Scientist: The target is the bacterial protein YeeF: MGWSFPKGGGEINGRNYSQHALERMAPDTPEVKATLTSRAIKKAEKLGYKPQIKEFSDFIKKYVDPRNIPPSVIEDAIMNTKKTPGNRSGTYVHETKDVKVIINEAGDVITVIPK

The starting nanobody, numbered sequentially along its chain, is: QVQLVESGGGVVQPGRSLRLSCAASGFTFRLQNMGWYRQAPGKQRELVARIDSSSGSTNYADSVKGRFTISRDNSKNTMYLQMNSLKPEDTAVYYCAAGLDIDGDYDFSYWGQGTQVTVSS

Backbone model:
Amino acid sequence: MGWSFPKGGGEINGRNYSQHALERMAPDTPEVKATLTSRAIKKAEKLGYKPQIKEFSDFIKKYVDPRNIPPSVIEDAIMNTKKTPGNRSGTYVHETKDVKVIINEAGDVITVIPK
Amino acid sequence: QVQLVESGGGVVQPGRSLRLSCAASGFTFRLQNMGWYRQAPGKQRELVARIDSSSGSTNYADSVKGRFTISRDNSKNTMYLQMNSLKPEDTAVYYCAAGLDIDGDYDFSYWGQGTQVTVSS
Repeated sequence: MGWSFPKGGGEINGRNYSQHALERMAPDTPEVKATLTSRAIKKAEKLGYKPQIKEFSDFIKKYVDPRNIPPSVIEDAIMNTKKTPGNRSGTYVHETKDVKVIINEAGDVITVIPK
Repeated sequence: QVQLVESGGGVVQPGRSLRLSCAASGFTFRLQNMGWYRQAPGKQRELVARIDSSSGSTNYADSVKGRFTISRDNSKNTMYLQMNSLKPEDTAVYYCAAGLDIDGDYDFSYWGQGTQVTVSS
């Protein structure tokens, strides 16, 4: 049974995670990278990043970033650090030396940024 | 090569206004989320204002709400920060930042060199 990263996001131990949070938490395997590359290309195209411009390759490189982060690392950040206001209204940051975790007011994980 | 060049900084008295500009090149401007950050000496860089590429939605730091306005002109590849009712605590180097719209991500990939704003009596 592999790591699940459904397009709509998912729930782990009672906490909701965005699609991209789950994608960054995924194992760094060729199978995961292939799936993420296909998704990144489609998303880049929808955002208007044509293959000929640098934004296309930059987006792919930044999007395809599986870091094998277990949910326990995310929970540790949330439970054991004080949150600070995020860059967007209604978001908050929990930061350890290993990760920056962005949550909303409901505690849903919006994104995970490995350090 | 991406370049972000800030201008419009200066020394002004409290209560006055300044307008900062960020001229951008080397990428597809209309596709970038953009923002203004500031850093006072000895302090951490902080977000001042942000403007999304697709929606035009804006977000402001509480300390500047109602006084500062972020805007963009995609035809001129330029972002602006109108700063009204300036206070001494607004003294900082102001940085233009830009980045791709990656779902749930708010790291900016590109940064300008900064422009100094000094508010003093």

Colleague: All structures and binding changes here are computed rather than measured, and each outcome reflects how a structure prediction model scores that variant's interface.

Scientist: What does Asp103Gly, in the binder's CDR3, do?

Colleague: Computed binding goes down. The aspartate forms a salt bridge with target Lys43, and with glycine the binder has no reliable placement. Losing the charge pair or loosening the loop could be responsible. The starting design remains the parent.

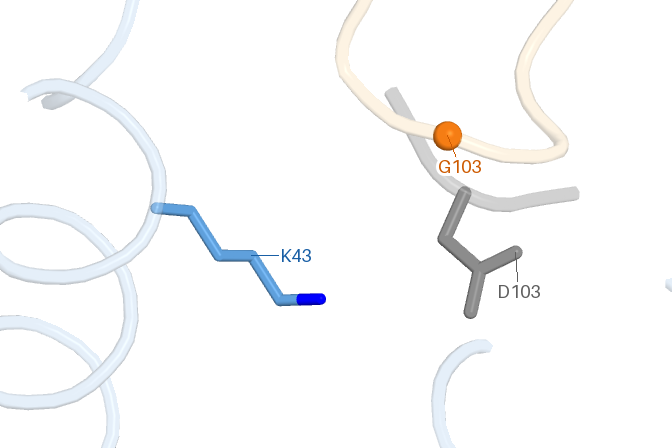
Asp103Gly beside target Lys43, with the old side chain gray, the new one orange and target residues blue. Throughout, dashed lines are the polar contacts of just the one model drawn; a bond that most other predictions lack is treated as absent in the text.

Scientist: And Phe27Lys, in CDR1?

Colleague: It scores below the parent. Phe27 only grazes target Glu55, and the lysine variant's pose is uncertain, so the contacts explain little. The ring may help support CDR1 itself.

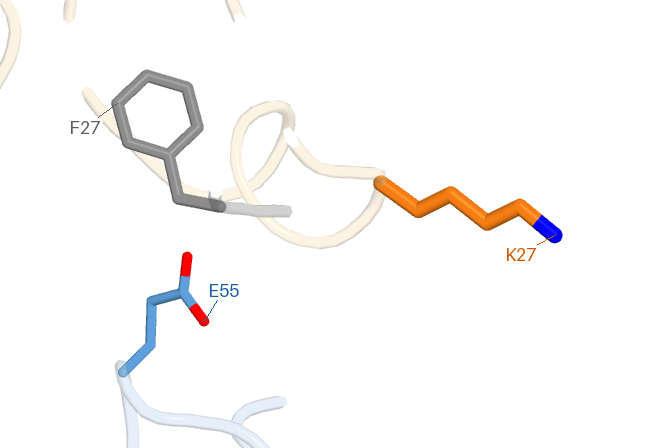
Phe27Lys, laid onto the parent's pose, near target Glu55.

Scientist: How about Leu31Gln, in the same loop?

Colleague: That scores below the parent too. Leu31 rests against target Tyr49, whereas the variant cannot be placed with confidence. A polar amide is probably a poorer partner for that aromatic ring.

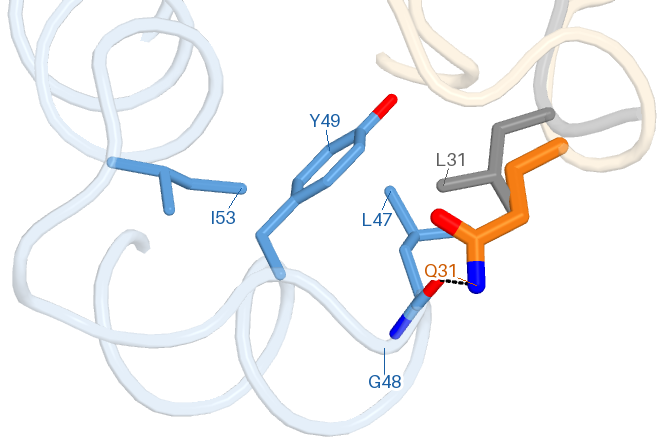
Leu31Gln with target Leu47, Gly48, Tyr49 and Ile53.

Scientist: What happens with Leu100Phe, in CDR3?

Colleague: Computed binding goes up, and this variant becomes the parent. Leucine sits against target Tyr49, Glu55, Asp58 and Phe59; phenylalanine keeps those neighbors and reaches Lys62. Binder Ile102 also gains target His20 and Tyr63, and binder Phe27 settles against target Glu55. The larger hydrophobic group seems to seat this version of the loop more snugly.

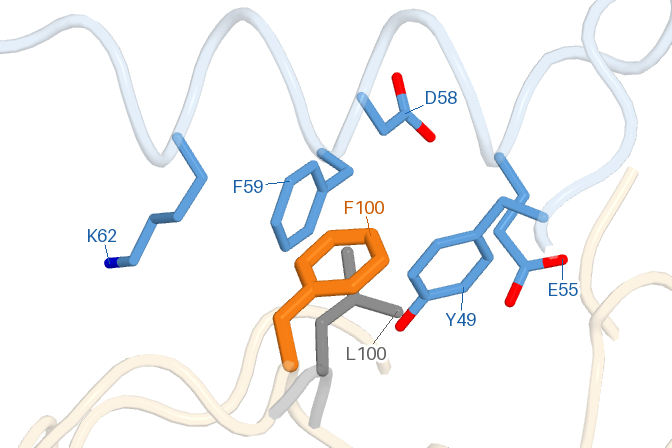
Leu100Phe among target Tyr49, Glu55, Asp58, Phe59 and Lys62.

Scientist: On that parent, how does Thr28His in CDR1 fare?

Colleague: It scores far below. Thr28 touches target Tyr49 and hydrogen-bonds to Glu55 through both backbone and side chain. Histidine yields no dependable pose, perhaps because its ring cannot reproduce the small hydroxyl's bonding geometry.

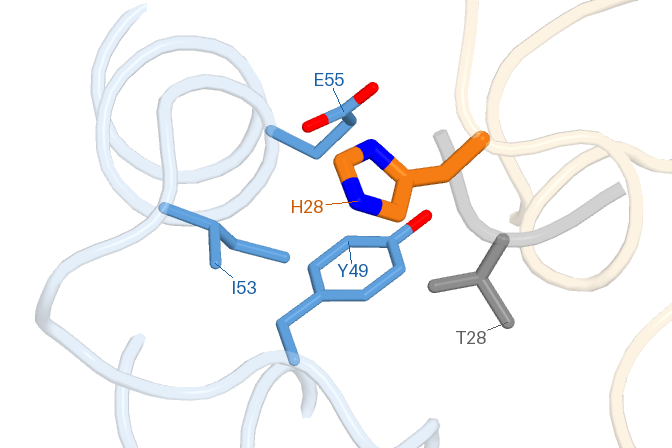
Thr28His with target Tyr49, Ile53 and Glu55.

Scientist: And Phe100Gln?

Colleague: Computed binding goes down sharply. The phenyl ring covers the patch around target Tyr49 and Phe59, and with glutamine no clear binding mode emerges. Since leucine also fits there, the patch appears to need a hydrophobic partner.

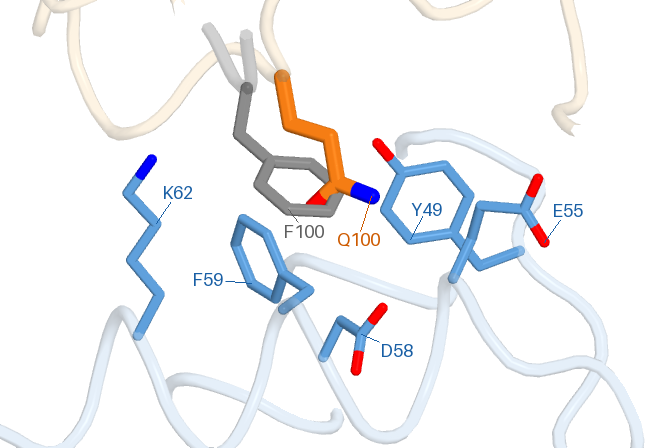
Phe100Gln among target Tyr49, Glu55, Asp58, Phe59 and Lys62.

Scientist: What about Asp103Gly and Asp105Tyr together, both in CDR3?

Colleague: The pair scores far above the parent and is carried forward. Asp105 has a salt bridge to target Arg24. Tyrosine instead lies against the target's Gly86, Asn87, Thr91, Ile102, Thr111 and Ile113, and hydrogen-bonds to the Asn87 backbone. Position 103 only skims the target before and after. The backbones of binder Gly104 and Tyr106 gain bonds to target Arg88 and Asn87, respectively, while binder Asn59 loses its bond to Asn87 and Phe100 leaves target Lys62.

An aromatic ring plausibly suits those strand isoleucines, and glycine may let the loop bend to present it. Asp103Gly alone scores below the starting design, but Asp105Tyr is not tried alone, so the gain belongs to the pair.

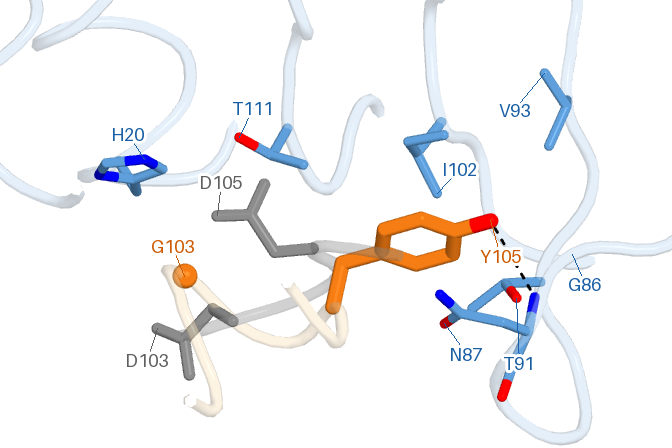
Asp105Tyr and Asp103Gly with target His20, Gly86, Asn87, Thr91, Val93, Ile102 and Thr111.

Scientist: What does Ile102Glu do in the binder's CDR3?

Colleague: Computed binding goes far down. The isoleucine nestles against target His20, Phe59, Lys62 and Tyr63, and the glutamate variant has no settled pose. Burying a charge among those rings is probably costly, even with a lysine nearby.

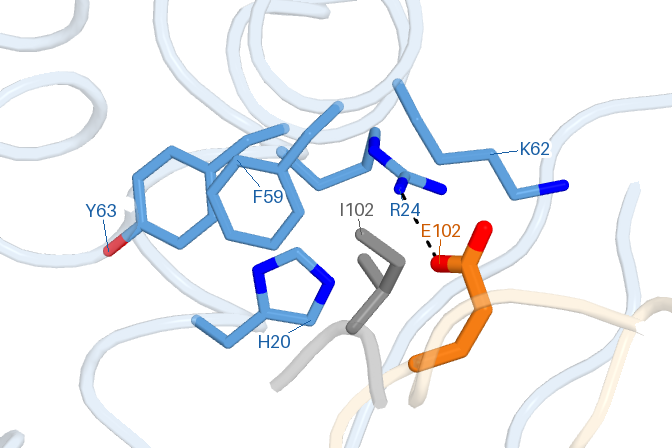
Binder Ile102Glu with target His20, Arg24, Phe59, Lys62 and Tyr63.

Scientist: And Gln32Tyr, in CDR1?

Colleague: It scores about level with the parent and is not kept. Gln32 only brushes target Tyr49 and Glu55, while tyrosine leans on Glu55. Elsewhere, binder Ser109 gains a hydrogen bond to target Lys62 and binder Tyr110 loses one to target Asp58, so the changes may cancel.

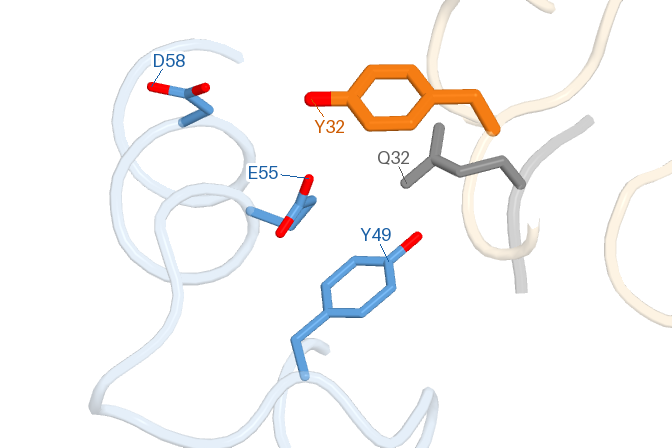
Gln32Tyr with target Tyr49, Glu55 and Asp58.

Scientist: Suppose Gln32Tyr comes with Phe100Glu?

Colleague: That variant scores far below the parent, and its placement is uncertain. Gln32Tyr is neutral alone, which points to Phe100Glu. It takes a hydrophobic ring off target Tyr49 and Phe59 and would put a negative charge beside Glu55 and Asp58.

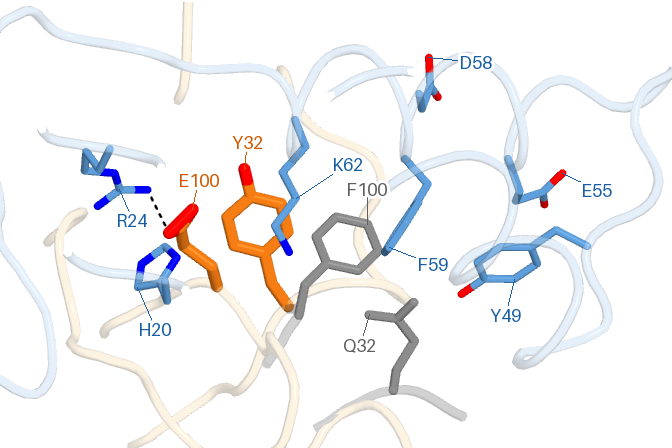
Phe100Glu and Gln32Tyr with target residues including Tyr49, Glu55, Asp58 and Phe59.

Scientist: How do Ile102Leu and Gly104Leu fare together in CDR3?

Colleague: Computed binding goes down steeply. Leu102 keeps target Phe59, Lys62 and Tyr63 but loses His20. Leu104 touches target Ile110 in place of glycine's backbone bond to Arg88. Binder Tyr105 also lets go of target Gly86 and Asn87 and bonds to Arg24. The loop seems to rearrange, though this trial cannot separate the mutations.

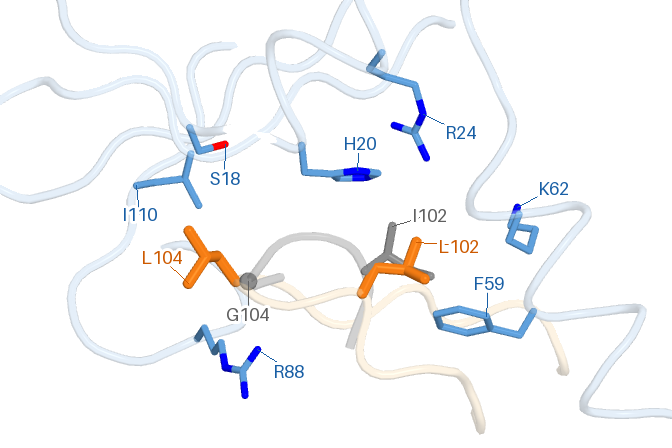
Binder Ile102Leu and Gly104Leu with target residues including His20, Phe59, Lys62, Arg88 and Ile110.

Scientist: And Thr28Arg with Ile102Glu?

Colleague: They score far below the parent. Thr28 bonds to target Glu55 and binder Ile102 sits by target Phe59 and Tyr63, but the variant gives no trustworthy pose. Ile102Glu causes a large drop by itself, so the arginine's effect is unknown.

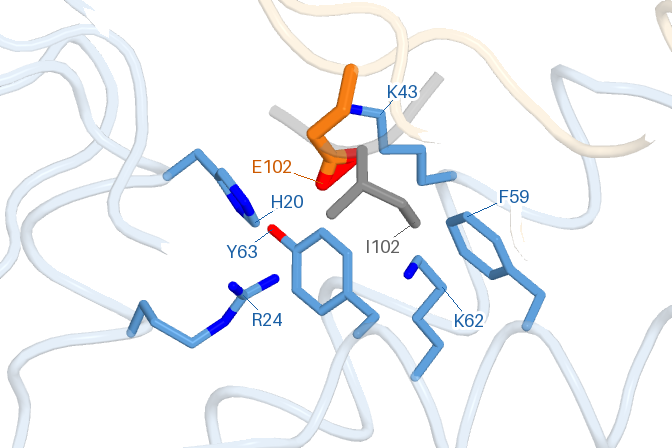
Binder Ile102Glu with target His20, Arg24, Lys43, Phe59, Lys62 and Tyr63.

Scientist: What about Phe100Leu, restoring the starting residue?

Colleague: Computed binding goes up, making this the new parent. Both side chains contact target Tyr49, Glu55, Asp58 and Phe59. Binder Val2, Leu31 and Phe108 gain contact with target Lys54, Glu55 and Asn87, respectively, while some packing is lost, including binder Tyr105 against target Thr91.

The preference has reversed since Leu100Phe. With Gly103 and Tyr105 present, phenylalanine no longer reaches target Lys62, so its extra bulk may have lost its use.

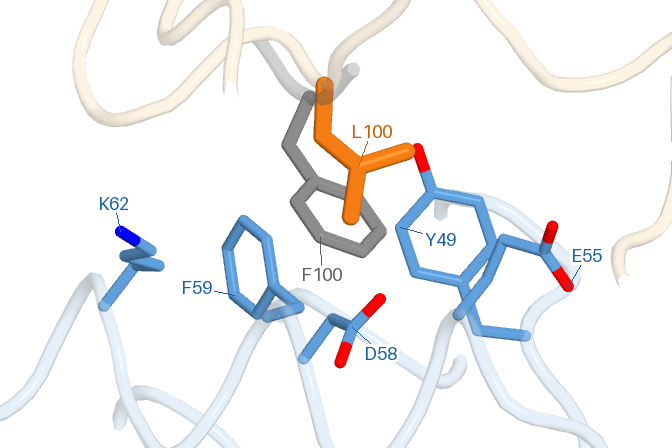
Phe100Leu among target Tyr49, Glu55, Asp58, Phe59 and Lys62.

Scientist: How does Tyr106Asp, in CDR3, compare?

Colleague: Computed binding is essentially unchanged, and the parent stays. Aspartate keeps the backbone bond to target Asn87 and the packing against Asn87 and Arg88. It adds a salt bridge to Arg88, but binder Gly104 loses its bond there, and binder Arg50 comes close to that like charge. Hydrogen bonds to target Ser89 also go, so the new bridge is probably offset.

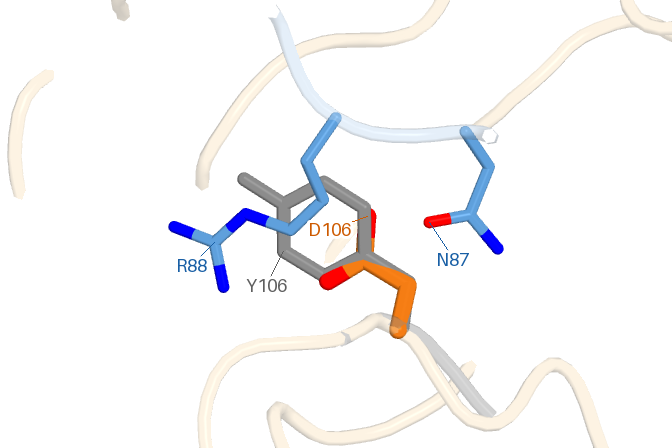
Tyr106Asp with target Asn87 and Arg88.

Scientist: And Tyr110Ala, at the end of CDR3?

Colleague: It scores about the same and is not adopted. Tyr110 hydrogen-bonds to target Lys54 and Asp58, while alanine makes no lasting contact. Those bonds apparently add little, perhaps because water serves the charged groups equally well.

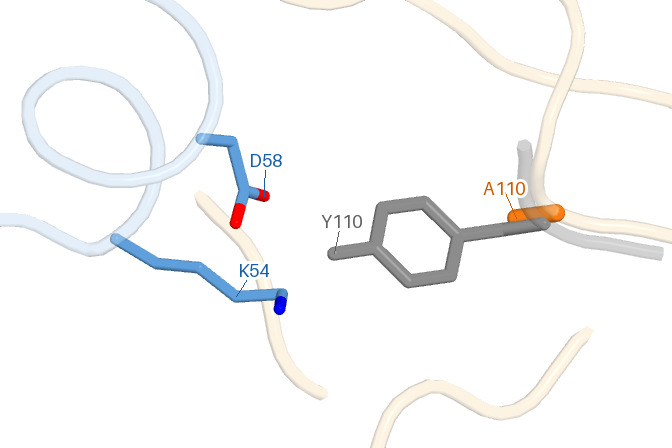
Tyr110Ala with target Lys54 and Asp58.

Scientist: What about Phe27Tyr in CDR1 with Asn59Asp in CDR2?

Colleague: The pair scores below the parent. Either ring at position 27 hardly reaches target Glu55. Asn59 hydrogen-bonds to target Ser89, which aspartate merely grazes, and binder Arg50 loses its bond to the target's Asn87 backbone. The visible losses lie in CDR2, but neither mutation is isolated.

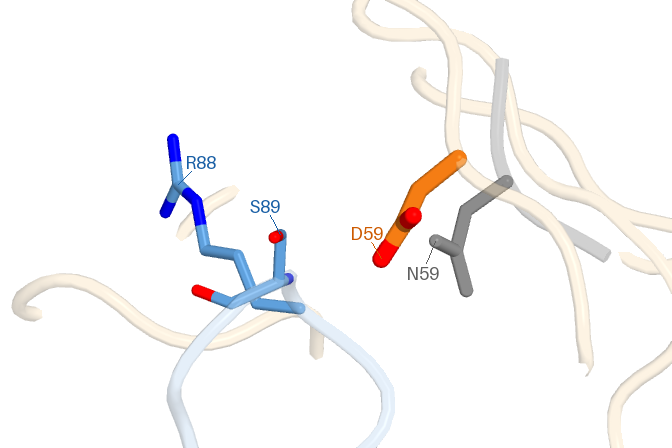
Asn59Asp with target Arg88 and Ser89.

Scientist: What does Gly104Glu do in CDR3?

Colleague: Computed binding goes down a long way. Glycine's backbone bonds to target Arg88, and although glutamate could in principle pair with arginine, no convincing pose results. The loop may need backbone angles that glycine adopts most easily.

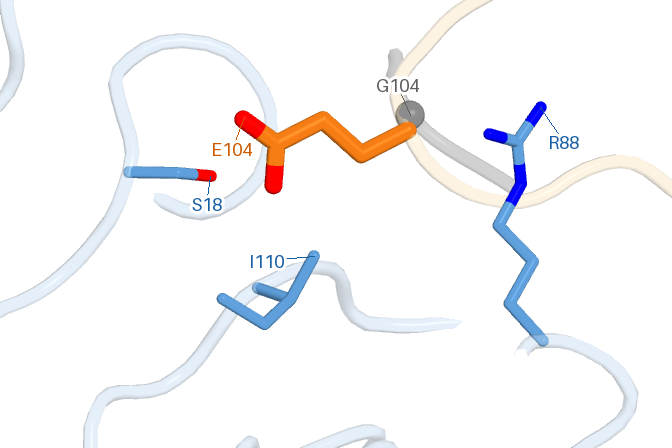
Gly104Glu with target Ser18, Arg88 and Ile110.

Scientist: And the uncharged counterpart, Gly104Gln?

Colleague: It also scores far below the parent, with no firm pose to preserve the bond to target Arg88. Charge alone is thus an unlikely cause. Glutamate, glutamine and the earlier paired leucine all fit the idea that this position has little tolerance for a bulky side chain.

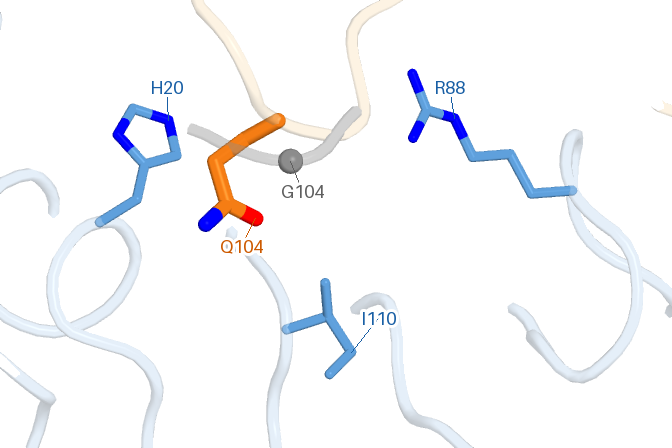
Gly104Gln with target His20, Arg88 and Ile110.

Scientist: How about Gln32Tyr with Tyr105Asn?

Colleague: Computed binding goes down greatly. Position 32 trades a hydrogen bond to target Glu55 for packing. Asn105 gives up tyrosine's hold on target Gly86, Asn87, Ile102, Thr111 and Ile113, and only skims Lys62 and Arg88. The binder shifts, its Asp52 pairing with target Arg88 as its Arg50 loses bonds to target Asn87 and Ser89. Losing the ring at 105 is the likelier cause, although Gln32Tyr's neutral result comes from an earlier parent.

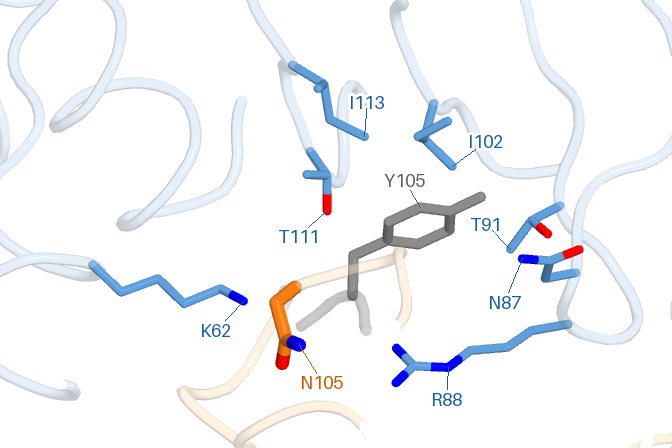
Tyr105Asn with target Lys62, Asn87, Arg88, Thr91, Ile102, Thr111 and Ile113.

Scientist: Which design ranks highest overall?

Colleague: The current parent, which scores far above the start and has a confidently predicted interface. It carries Asp103Gly and Asp105Tyr, with position 100 back at leucine: QVQLVESGGGVVQPGRSLRLSCAASGFTFRLQNMGWYRQAPGKQRELVARIDSSSGSTNYADSVKGRFTISRDNSKNTMYLQMNSLKPEDTAVYYCAAGLDIGGYYDFSYWGQGTQVTVSS

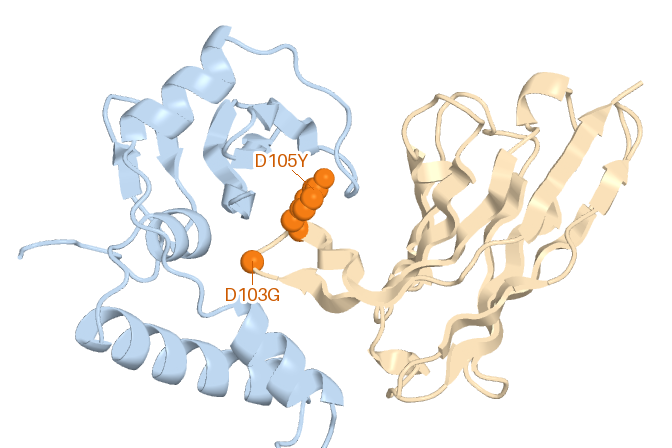
The final complex, with the target pale blue, the binder pale orange and the changes Asp103Gly and Asp105Tyr as orange spheres.

Scientist: So what does YeeF want from a binder?

Colleague: The predictions favor an interface carried by CDR3. Position 100 needs a hydrophobic side chain against target Tyr49 and Phe59, with leucine preferred in the final loop. The binder's Ile102 suits target Phe59, Lys62 and Tyr63. Tyrosine at 105, accompanied by Gly103, covers the target's Ile102, Thr111 and Ile113 and bonds to its Asn87 backbone, while glycine at 104 offers a backbone bond to target Arg88.

Outside CDR3, they favor threonine at 28 for bonding to target Glu55, leucine at 31 against target Tyr49, and keeping Phe27 and, less certainly, Asn59. Binder positions 32, 106 and 110 tolerate the single mutations tried. They disfavor polar or acidic residues at 100, a negative charge at 102, and bulk at 28 or 104.